The binder, a nanobody, covers a mostly helical surface of a bacterial SCP orthologue domain-containing protein. Glutamates lie among small and hydrophobic side chains along one helix, and loops from both ends of the target chain border the site.

Target: MTDPLDAWLDGGAAPPRSVIKEAVKESLAALAETAPGHSVEVRVVPYAAIQCIEGPRHTRGTPPNTVECDARTWLGLATGRLNWTDAVRSGTVSASGSRAAEVADHLPLR

Starting design: DVQLVESGGGLVQPGGSLRLSCAASGFTLIFSSLGWFRQAPGKEREFIGAIGRINDKTYYADSEQGRFTISRDNSKNTLYLQMNSLRPEDTAVYYCAKLGPFEKNLFRPENYEYWGQGTLVTVSS

This is the structural model for those sequences.
Amino acid sequence: MTDPLDAWLDGGAAPPRSVIKEAVKESLAALAETAPGHSVEVRVVPYAAIQCIEGPRHTRGTPPNTVECDARTWLGLATGRLNWTDAVRSGTVSASGSRAAEVADHLPLR
Amino acid sequence: DVQLVESGGGLVQPGGSLRLSCAASGFTLIFSSLGWFRQAPGKEREFIGAIGRINDKTYYADSEQGRFTISRDNSKNTLYLQMNSLRPEDTAVYYCAKLGPFEKNLFRPENYEYWGQGTLVTVSS
Repeated sequence: MTDPLDAWLDGGAAPPRSVIKEAVKESLAALAETAPGHSVEVRVVPYAAIQCIEGPRHTRGTPPNTVECDARTWLGLATGRLNWTDAVRSGTVSASGSRAAEVADHLPLR
Repeated sequence: DVQLVESGGGLVQPGGSLRLSCAASGFTLIFSSLGWFRQAPGKEREFIGAIGRINDKTYYADSEQGRFTISRDNSKNTLYLQMNSLRPEDTAVYYCAKLGPFEKNLFRPENYEYWGQGTLVTVSS
């Protein structure tokens, strides 16, 4: 693969920020399509966030279900280069709330 | 910058075949949904077909009756339209387009945020 995104994820130089942003937006849209809902928020800082996974919407005064990580970590998970459990253990994914780990049931996306 | 560049158009006889290419840059195809449209002189832009973002599921306008096949090669960042059994009424400018990231209706041209310049296909004896 000579795709600049793949090269970056495999340890090479980062592509332009616009390429990263588009890949983040498209992959988050793919997650929302495979697991539609509003029970878990996935935030890929600073590029985008979506809600996913069926069930009750977060209500004020309760702990939310959130997943937060940077673009390289998210795209690594989405493409199967990173393991969810290892990423959470190492702290490169911040998963909060009892349902946040359900995101892993839908990974990798490709 | 997101860009789409169509190629492969030309003059072909009725009953012939043609393969159009759409080279993409500024994004990767692996999470994107793309479509093919055409516009004949004096007519509105017409949906031909599209490929979905999650799997390689393809969707086609009923009018195509199985004559056209959409595929993609993610390693070349390229979308293809294979057209068979071409007829004079297939004469048009053919466009590829990229669906907006959160859009779900593949059939509406207004849901596509980036368009190629088009490639002319002429079917004539």

Numbering runs sequentially along each chain, not by an antibody scheme. All structures and changes in binding here come from computation, not experiment. Mutations are always in the binder, and each design is built from and compared with the working design, the best so far.

The first design changes phenylalanine 31 to tyrosine, leucine 99 to arginine and phenylalanine 102 to isoleucine. In CDR1, Phe31 rests against target Glu26, Ser27, Thr79, Leu109 and Arg110. In CDR3, Leu99 grazes target Glu26, and Phe102 covers target Ala29 and Ile50. So mutated, the binder is predicted to bind less strongly. No reliable pose emerges, but disturbing two aromatic contacts is a plausible cause.

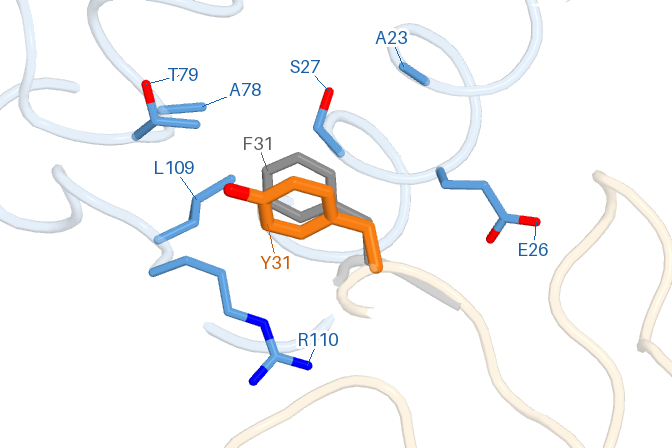
Phenylalanine 31 (gray) to tyrosine (orange), overlaid on the earlier pose near target Glu26 and Leu109 (blue). The close-ups each come from a single predicted structure, whose polar contacts are dashed; the text follows the consensus of the predictions, so the two can differ.

The next design changes phenylalanine 31 to asparagine and phenylalanine 102 to tyrosine, at the same two contacts. Calculations indicate that this disfavors complex formation. The pose is uncertain, though small, polar asparagine probably cannot replace a ring's packing.

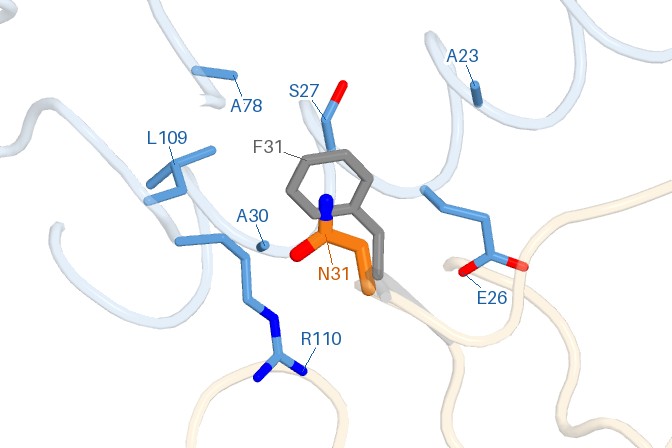
Phenylalanine 31 to asparagine, overlaid on the earlier pose near target Ser27 and Leu109.

Phenylalanine 31 to leucine and phenylalanine 102 to isoleucine come with serine 32 to asparagine, where Ser32 skims target Glu26. Predicted affinity decreases. The model cannot place this binder reliably; greasy side chains may be insufficient without the rings' broad faces.

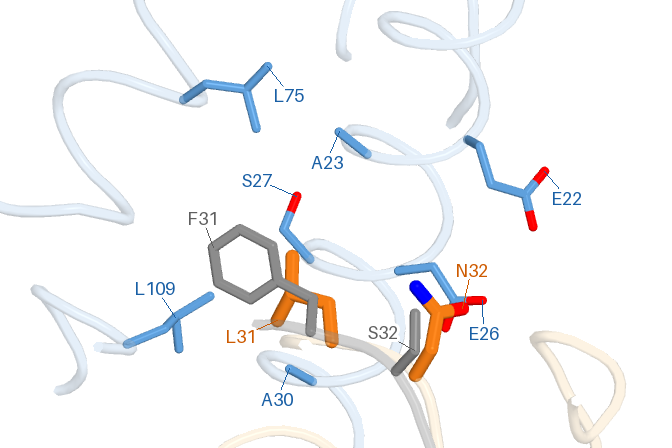
Phenylalanine 31 to leucine and serine 32 to asparagine, overlaid on the earlier pose near target Glu26.

Phenylalanine 31 to leucine is then paired with isoleucine 30 to leucine, where Ile30 shares a backbone hydrogen bond with target Arg110. Modelled target engagement is reduced. The new contacts are unresolved, but the missing ring is again a suspect.

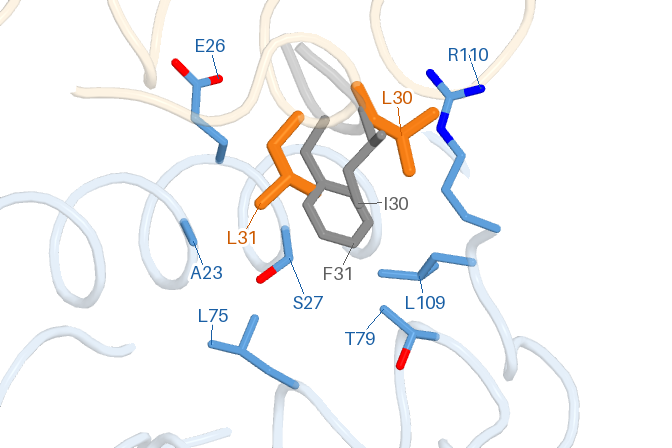
Phenylalanine 31 and isoleucine 30 to leucine, overlaid on the earlier pose near target Thr79 and Arg110.

Another design combines phenylalanine 31 to leucine with arginine 53 to asparagine and isoleucine 54 to arginine. In CDR2, Arg53 forms salt bridges with target Glu26 and Glu33, while Ile54 lies against target Ala30, Glu33 and Thr34. In the model, it underperforms the working design. No dependable pose results, but asparagine lacks the charge that complements those glutamates.

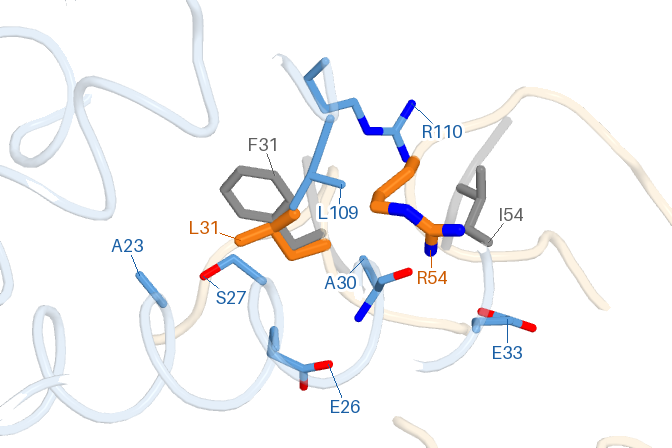
Phenylalanine 31 to leucine and isoleucine 54 to arginine, overlaid on the earlier pose near target Glu26 and Glu33.

Next come threonine 28 to aspartate, isoleucine 30 to methionine and glycine 52 to alanine. Thr28 touches target Leu5, Ile30 bonds to target Arg110, and Gly52 has no lasting contact. These mutations are expected to lower binding. The pose is unreliable, although repulsion between the new aspartate and target Asp3 and Asp6 is possible.

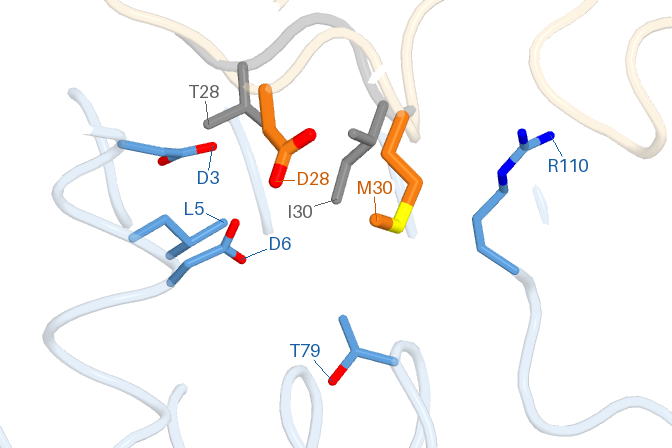
Threonine 28 to aspartate and isoleucine 30 to methionine, near target Asp3, Leu5 and Asp6.

Threonine 28 to serine and serine 32 to threonine alter the contacts with target Leu5 and Glu26, respectively. This binder is predicted to bind more strongly and becomes the working design. Ser28 retains target Leu5 and hydrogen bonds to target Asp3, while Thr32 packs against target Glu26. Binder Ile30 gains packing and Ile54 loses some. The new bond or Thr32's extra methyl could explain the gain.

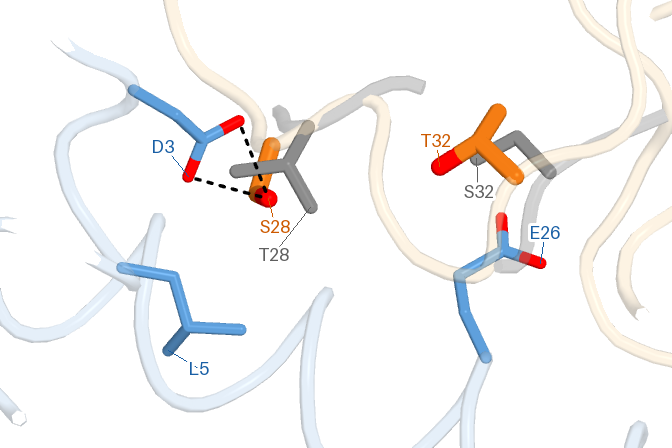
Threonine 28 to serine and serine 32 to threonine, near target Asp3, Leu5 and Glu26.

Phenylalanine 27 to aspartate accompanies phenylalanine 102 to isoleucine. Phe27 brushes target Val19, and Phe102 now covers target Lys25, Ala29 and Ile50. Calculations indicate that the pair strongly disfavors complex formation. No pose is trustworthy; lost CDR3 packing or a destabilized CDR1 could be responsible.

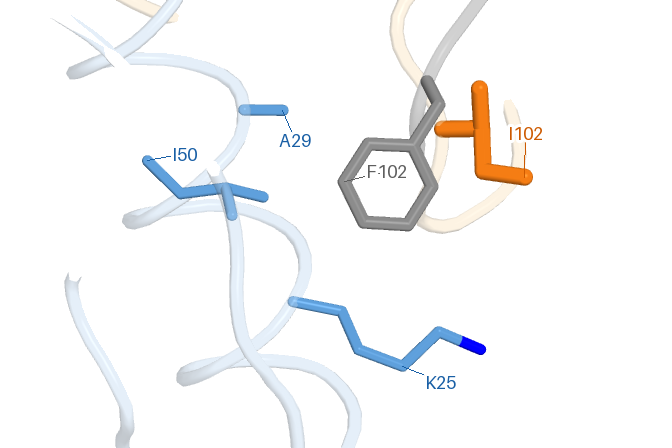
Phenylalanine 102 to isoleucine, overlaid on the earlier pose near target Lys25, Ala29 and Ile50.

The following design changes glycine 26 to aspartate and proline 101 to leucine. Gly26 grazes target Val19, and Pro101 rests on target Lys25. Predicted affinity increases, and both mutations carry forward. Asp26 remains peripheral, whereas Leu101 spans target Lys25, Glu26 and Ala29. Wider coverage of the helix may help, though contacts also rearrange elsewhere, with binder Ser28 reaching target Pro4 and framework Asn77 reaching target Asp3.

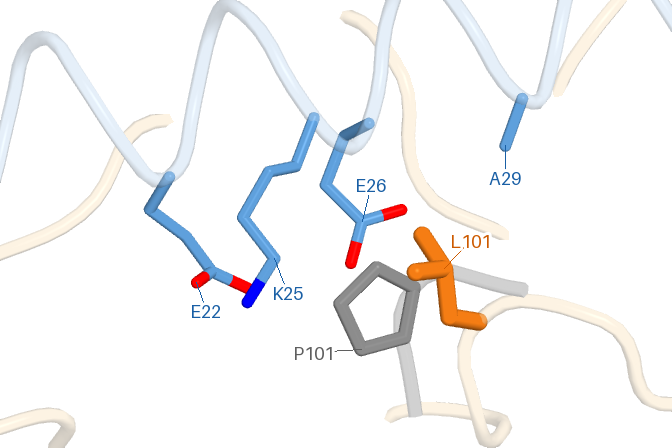
Proline 101 to leucine, near target Lys25, Glu26 and Ala29.

Phenylalanine 27 to glycine, serine 28 to glycine and arginine 53 to glutamine come together. Phe27 skims target Pro4 and Glu22, Ser28 bonds to target Asp3, and Arg53 bridges target Glu26 and Glu33. Modelled engagement falls sharply. The binder has no settled placement, perhaps because glutamine forfeits the salt bridges and the glycines loosen CDR1.

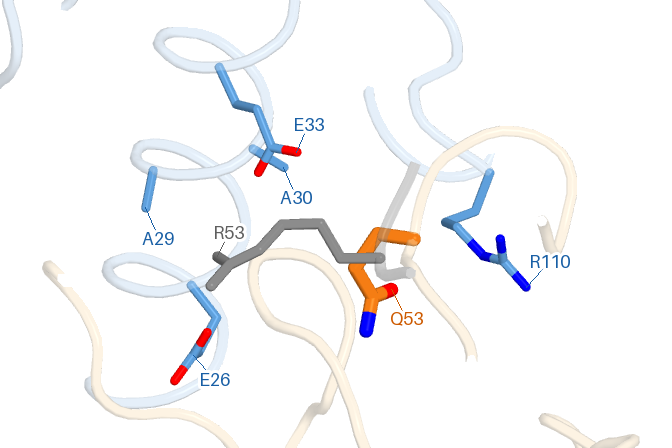
Arginine 53 to glutamine, overlaid on the earlier pose near target Glu26 and Glu33.

Isoleucine 30 to tryptophan and leucine 101 to glutamate replace residues lying against target Arg110 and the helix around target Glu26, respectively. The binder is predicted to fall far short of the working design. Trp30 gains contacts with target Leu5, Asp6 and Thr79. Glu101 pairs with target Lys25 but sits near target Glu22 and Glu26, so repulsion may outweigh the additions.

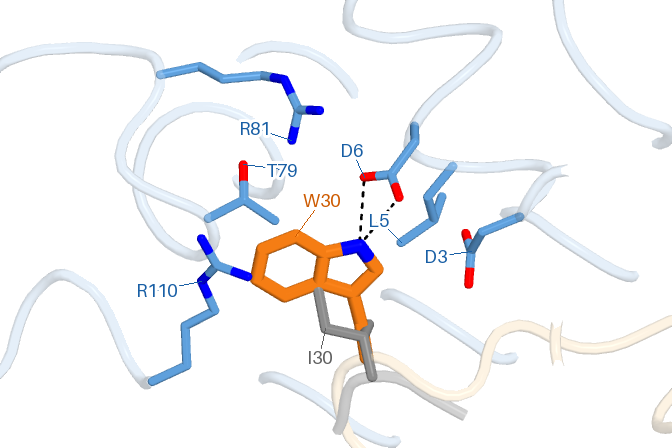
Isoleucine 30 to tryptophan, near target Leu5, Asp6 and Arg110.

Next are aspartate 26 to lysine, serine 28 to tryptophan and isoleucine 30 to glutamine, at positions touching target Val19, Asp3 and Arg110, respectively. They are expected to lower binding greatly. Trp28 reaches target Asp6, Leu9, Leu75 and Thr79, but the pose shifts, and binder Phe31, Arg53 and Asp56 lose contacts with target Arg110. The bulky ring may win its contacts by displacing the binder.

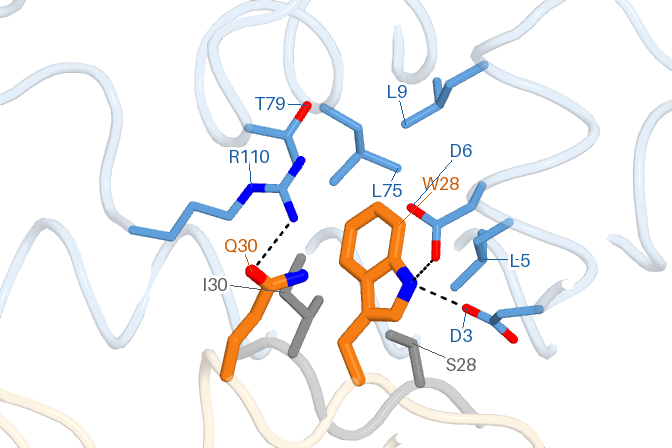
Serine 28 to tryptophan and isoleucine 30 to glutamine, near target Asp6, Leu9 and Arg110.

Aspartate 26 to glycine is paired with isoleucine 54 to lysine. Asp26 brushes target Val19, while Ile54 meets target Ala30 and Glu33 and shares a backbone hydrogen bond with target Arg110. This binder is predicted to bind much less strongly. Gly26 stays marginal, and Lys54 merely grazes target Thr34, suggesting that a flexible, charged chain replaces compact hydrophobic packing poorly.

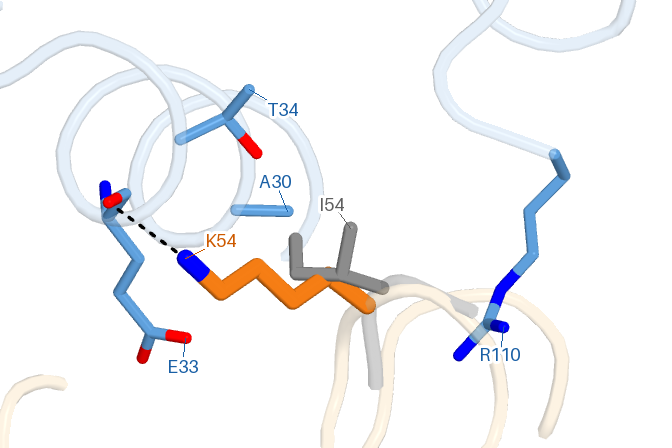
Isoleucine 54 to lysine, near target Ala30, Glu33 and Thr34.

Isoleucine 30 to aspartate and phenylalanine 31 to asparagine replace neighbors that both lean on target Arg110, with Phe31 now also reaching target Ala78. Calculations indicate that complex formation is heavily disfavored. The pose is unresolved; two small polar residues probably leave this patch underfilled.

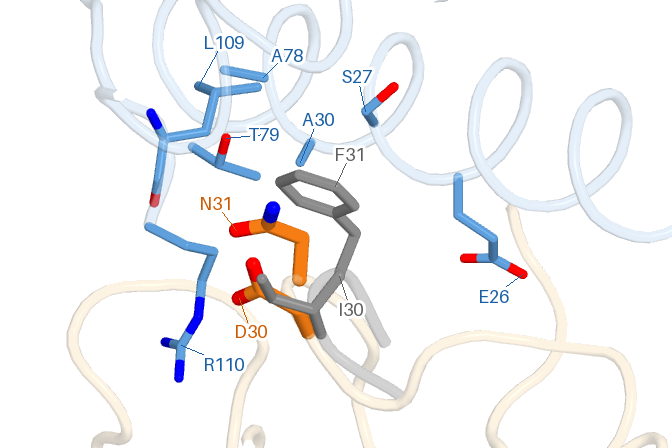
Isoleucine 30 to aspartate and phenylalanine 31 to asparagine, overlaid on the earlier pose near target Leu109 and Arg110.

Another design changes threonine 32 to serine, glycine 100 to proline and leucine 101 to proline. Thr32 meets target Glu26, Gly100 has no lasting contact, and Leu101 spans target Lys25, Glu26 and Ala29. Predicted affinity increases, making this the working design. Ser32 and Pro100 only skim target Glu26, Pro101 lies against target Glu22, Lys25 and Glu26, and binder Phe102 gains target Leu28. Consecutive prolines may stiffen CDR3 in a suitable shape, though no mutation is tested alone.

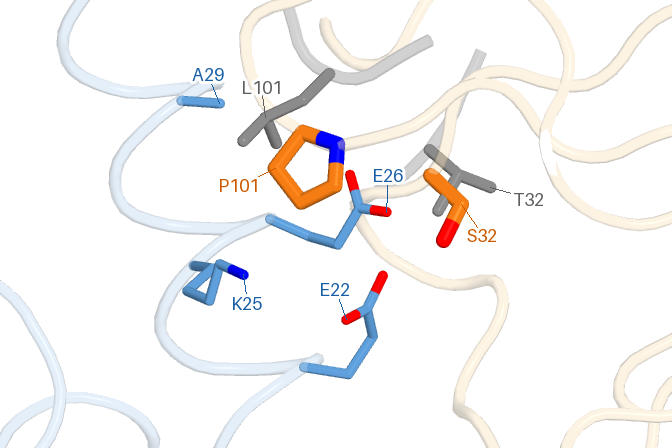
Leucine 101 to proline and threonine 32 to serine, near target Glu22, Lys25 and Glu26.

Serine 28 to leucine accompanies leucine 99 to lysine. Ser28 contacts target Asp3, Pro4 and Leu5, while Leu99 grazes target Glu26. Modelled engagement is greatly reduced. Leu28 keeps only target Leu5, Lys99 forms no salt bridge, and the pose shifts, separating binder Phe31 from target Arg110. Losing serine's hydrogen bond may contribute.

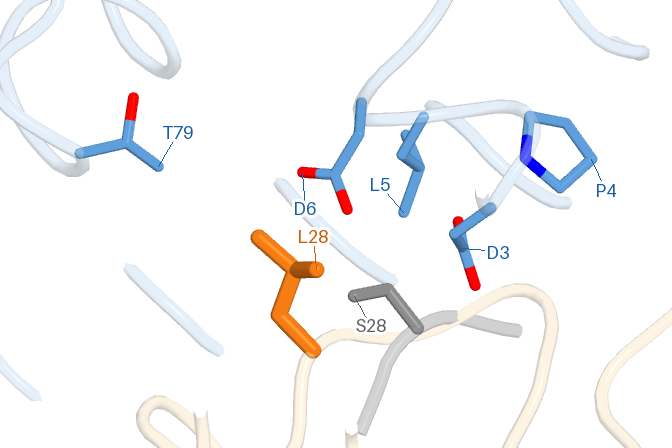
Serine 28 to leucine, near target Asp3, Pro4 and Leu5.

Isoleucine 30 to leucine and proline 101 to valine alter the contacts with target Arg110 and with target Glu22, Lys25 and Glu26, respectively. In the model, this binder trails the working design by far. Leu30 keeps its backbone bond but packs against target Asp3 and Leu5, Val101 misses target Glu22, and binder Phe102 loses target Leu28. These modest changes do not fully explain so large a drop.

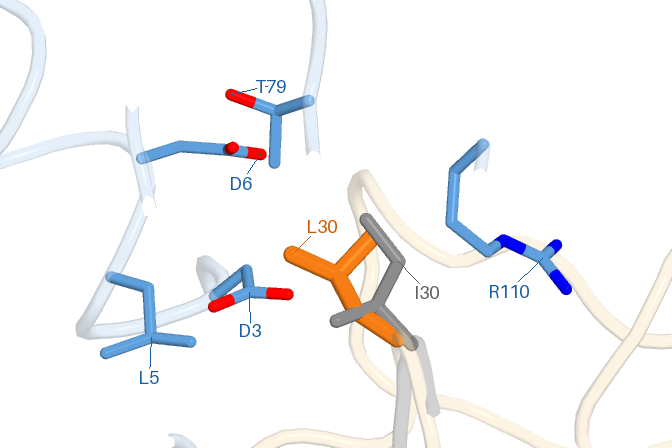
Isoleucine 30 to leucine, near target Asp3, Leu5 and Arg110.

Phenylalanine 31 to histidine comes with aspartate 56 to tyrosine. Phe31 sits between the target's helices and C-terminal loop, and Asp56 forms a salt bridge with target Arg110. The pair is expected to lower binding steeply. No reliable pose is available, but a smaller, more polar ring and a lost charge pair are both plausible causes.

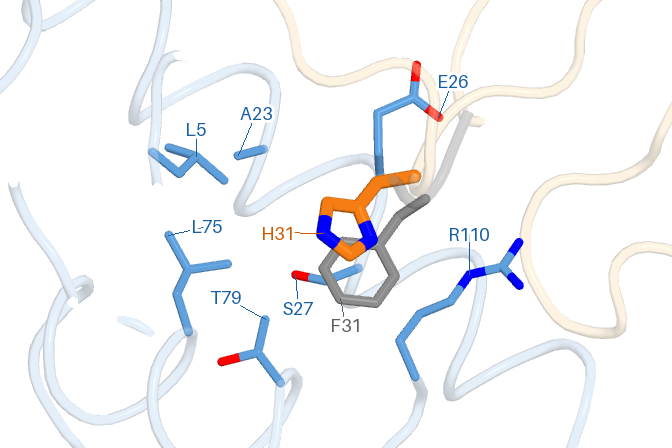
Phenylalanine 31 to histidine, overlaid on the earlier pose near target Glu26, Thr79 and Arg110.

The best design overall is the one with prolines at 100 and 101, predicted to bind far better than the start through a confidently modelled interface. Its net mutations are glycine 26 to aspartate, threonine 28 to serine and glycine 100 to proline.

Final design: DVQLVESGGGLVQPGGSLRLSCAASDFSLIFSSLGWFRQAPGKEREFIGAIGRINDKTYYADSEQGRFTISRDNSKNTLYLQMNSLRPEDTAVYYCAKLPPFEKNLFRPENYEYWGQGTLVTVSS

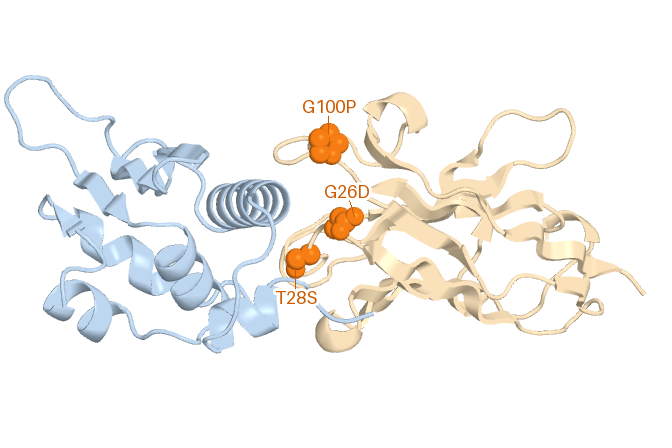
The final complex, with the target pale blue, the binder pale orange and side chains differing from the start as orange spheres.

The predictions favor a binder with phenylalanine at 31, between the target's helices and C-terminal loop, and at 102, over target Leu28, Ala29 and Ile50. They favor complementary charge, with binder Arg53 and Lys98 facing the helix's glutamates and binder Asp56 facing target Arg110. Around these, they prefer a small hydrogen-bonding serine at 28, isoleucines at 30 and 54, and prolines at 100 and 101. Because mutations come in groups, each preference is an inference. On that basis, avoid replacing either phenylalanine, neutralizing 53, adding bulk at 28, or placing positive charge at 54 or negative charge at 101.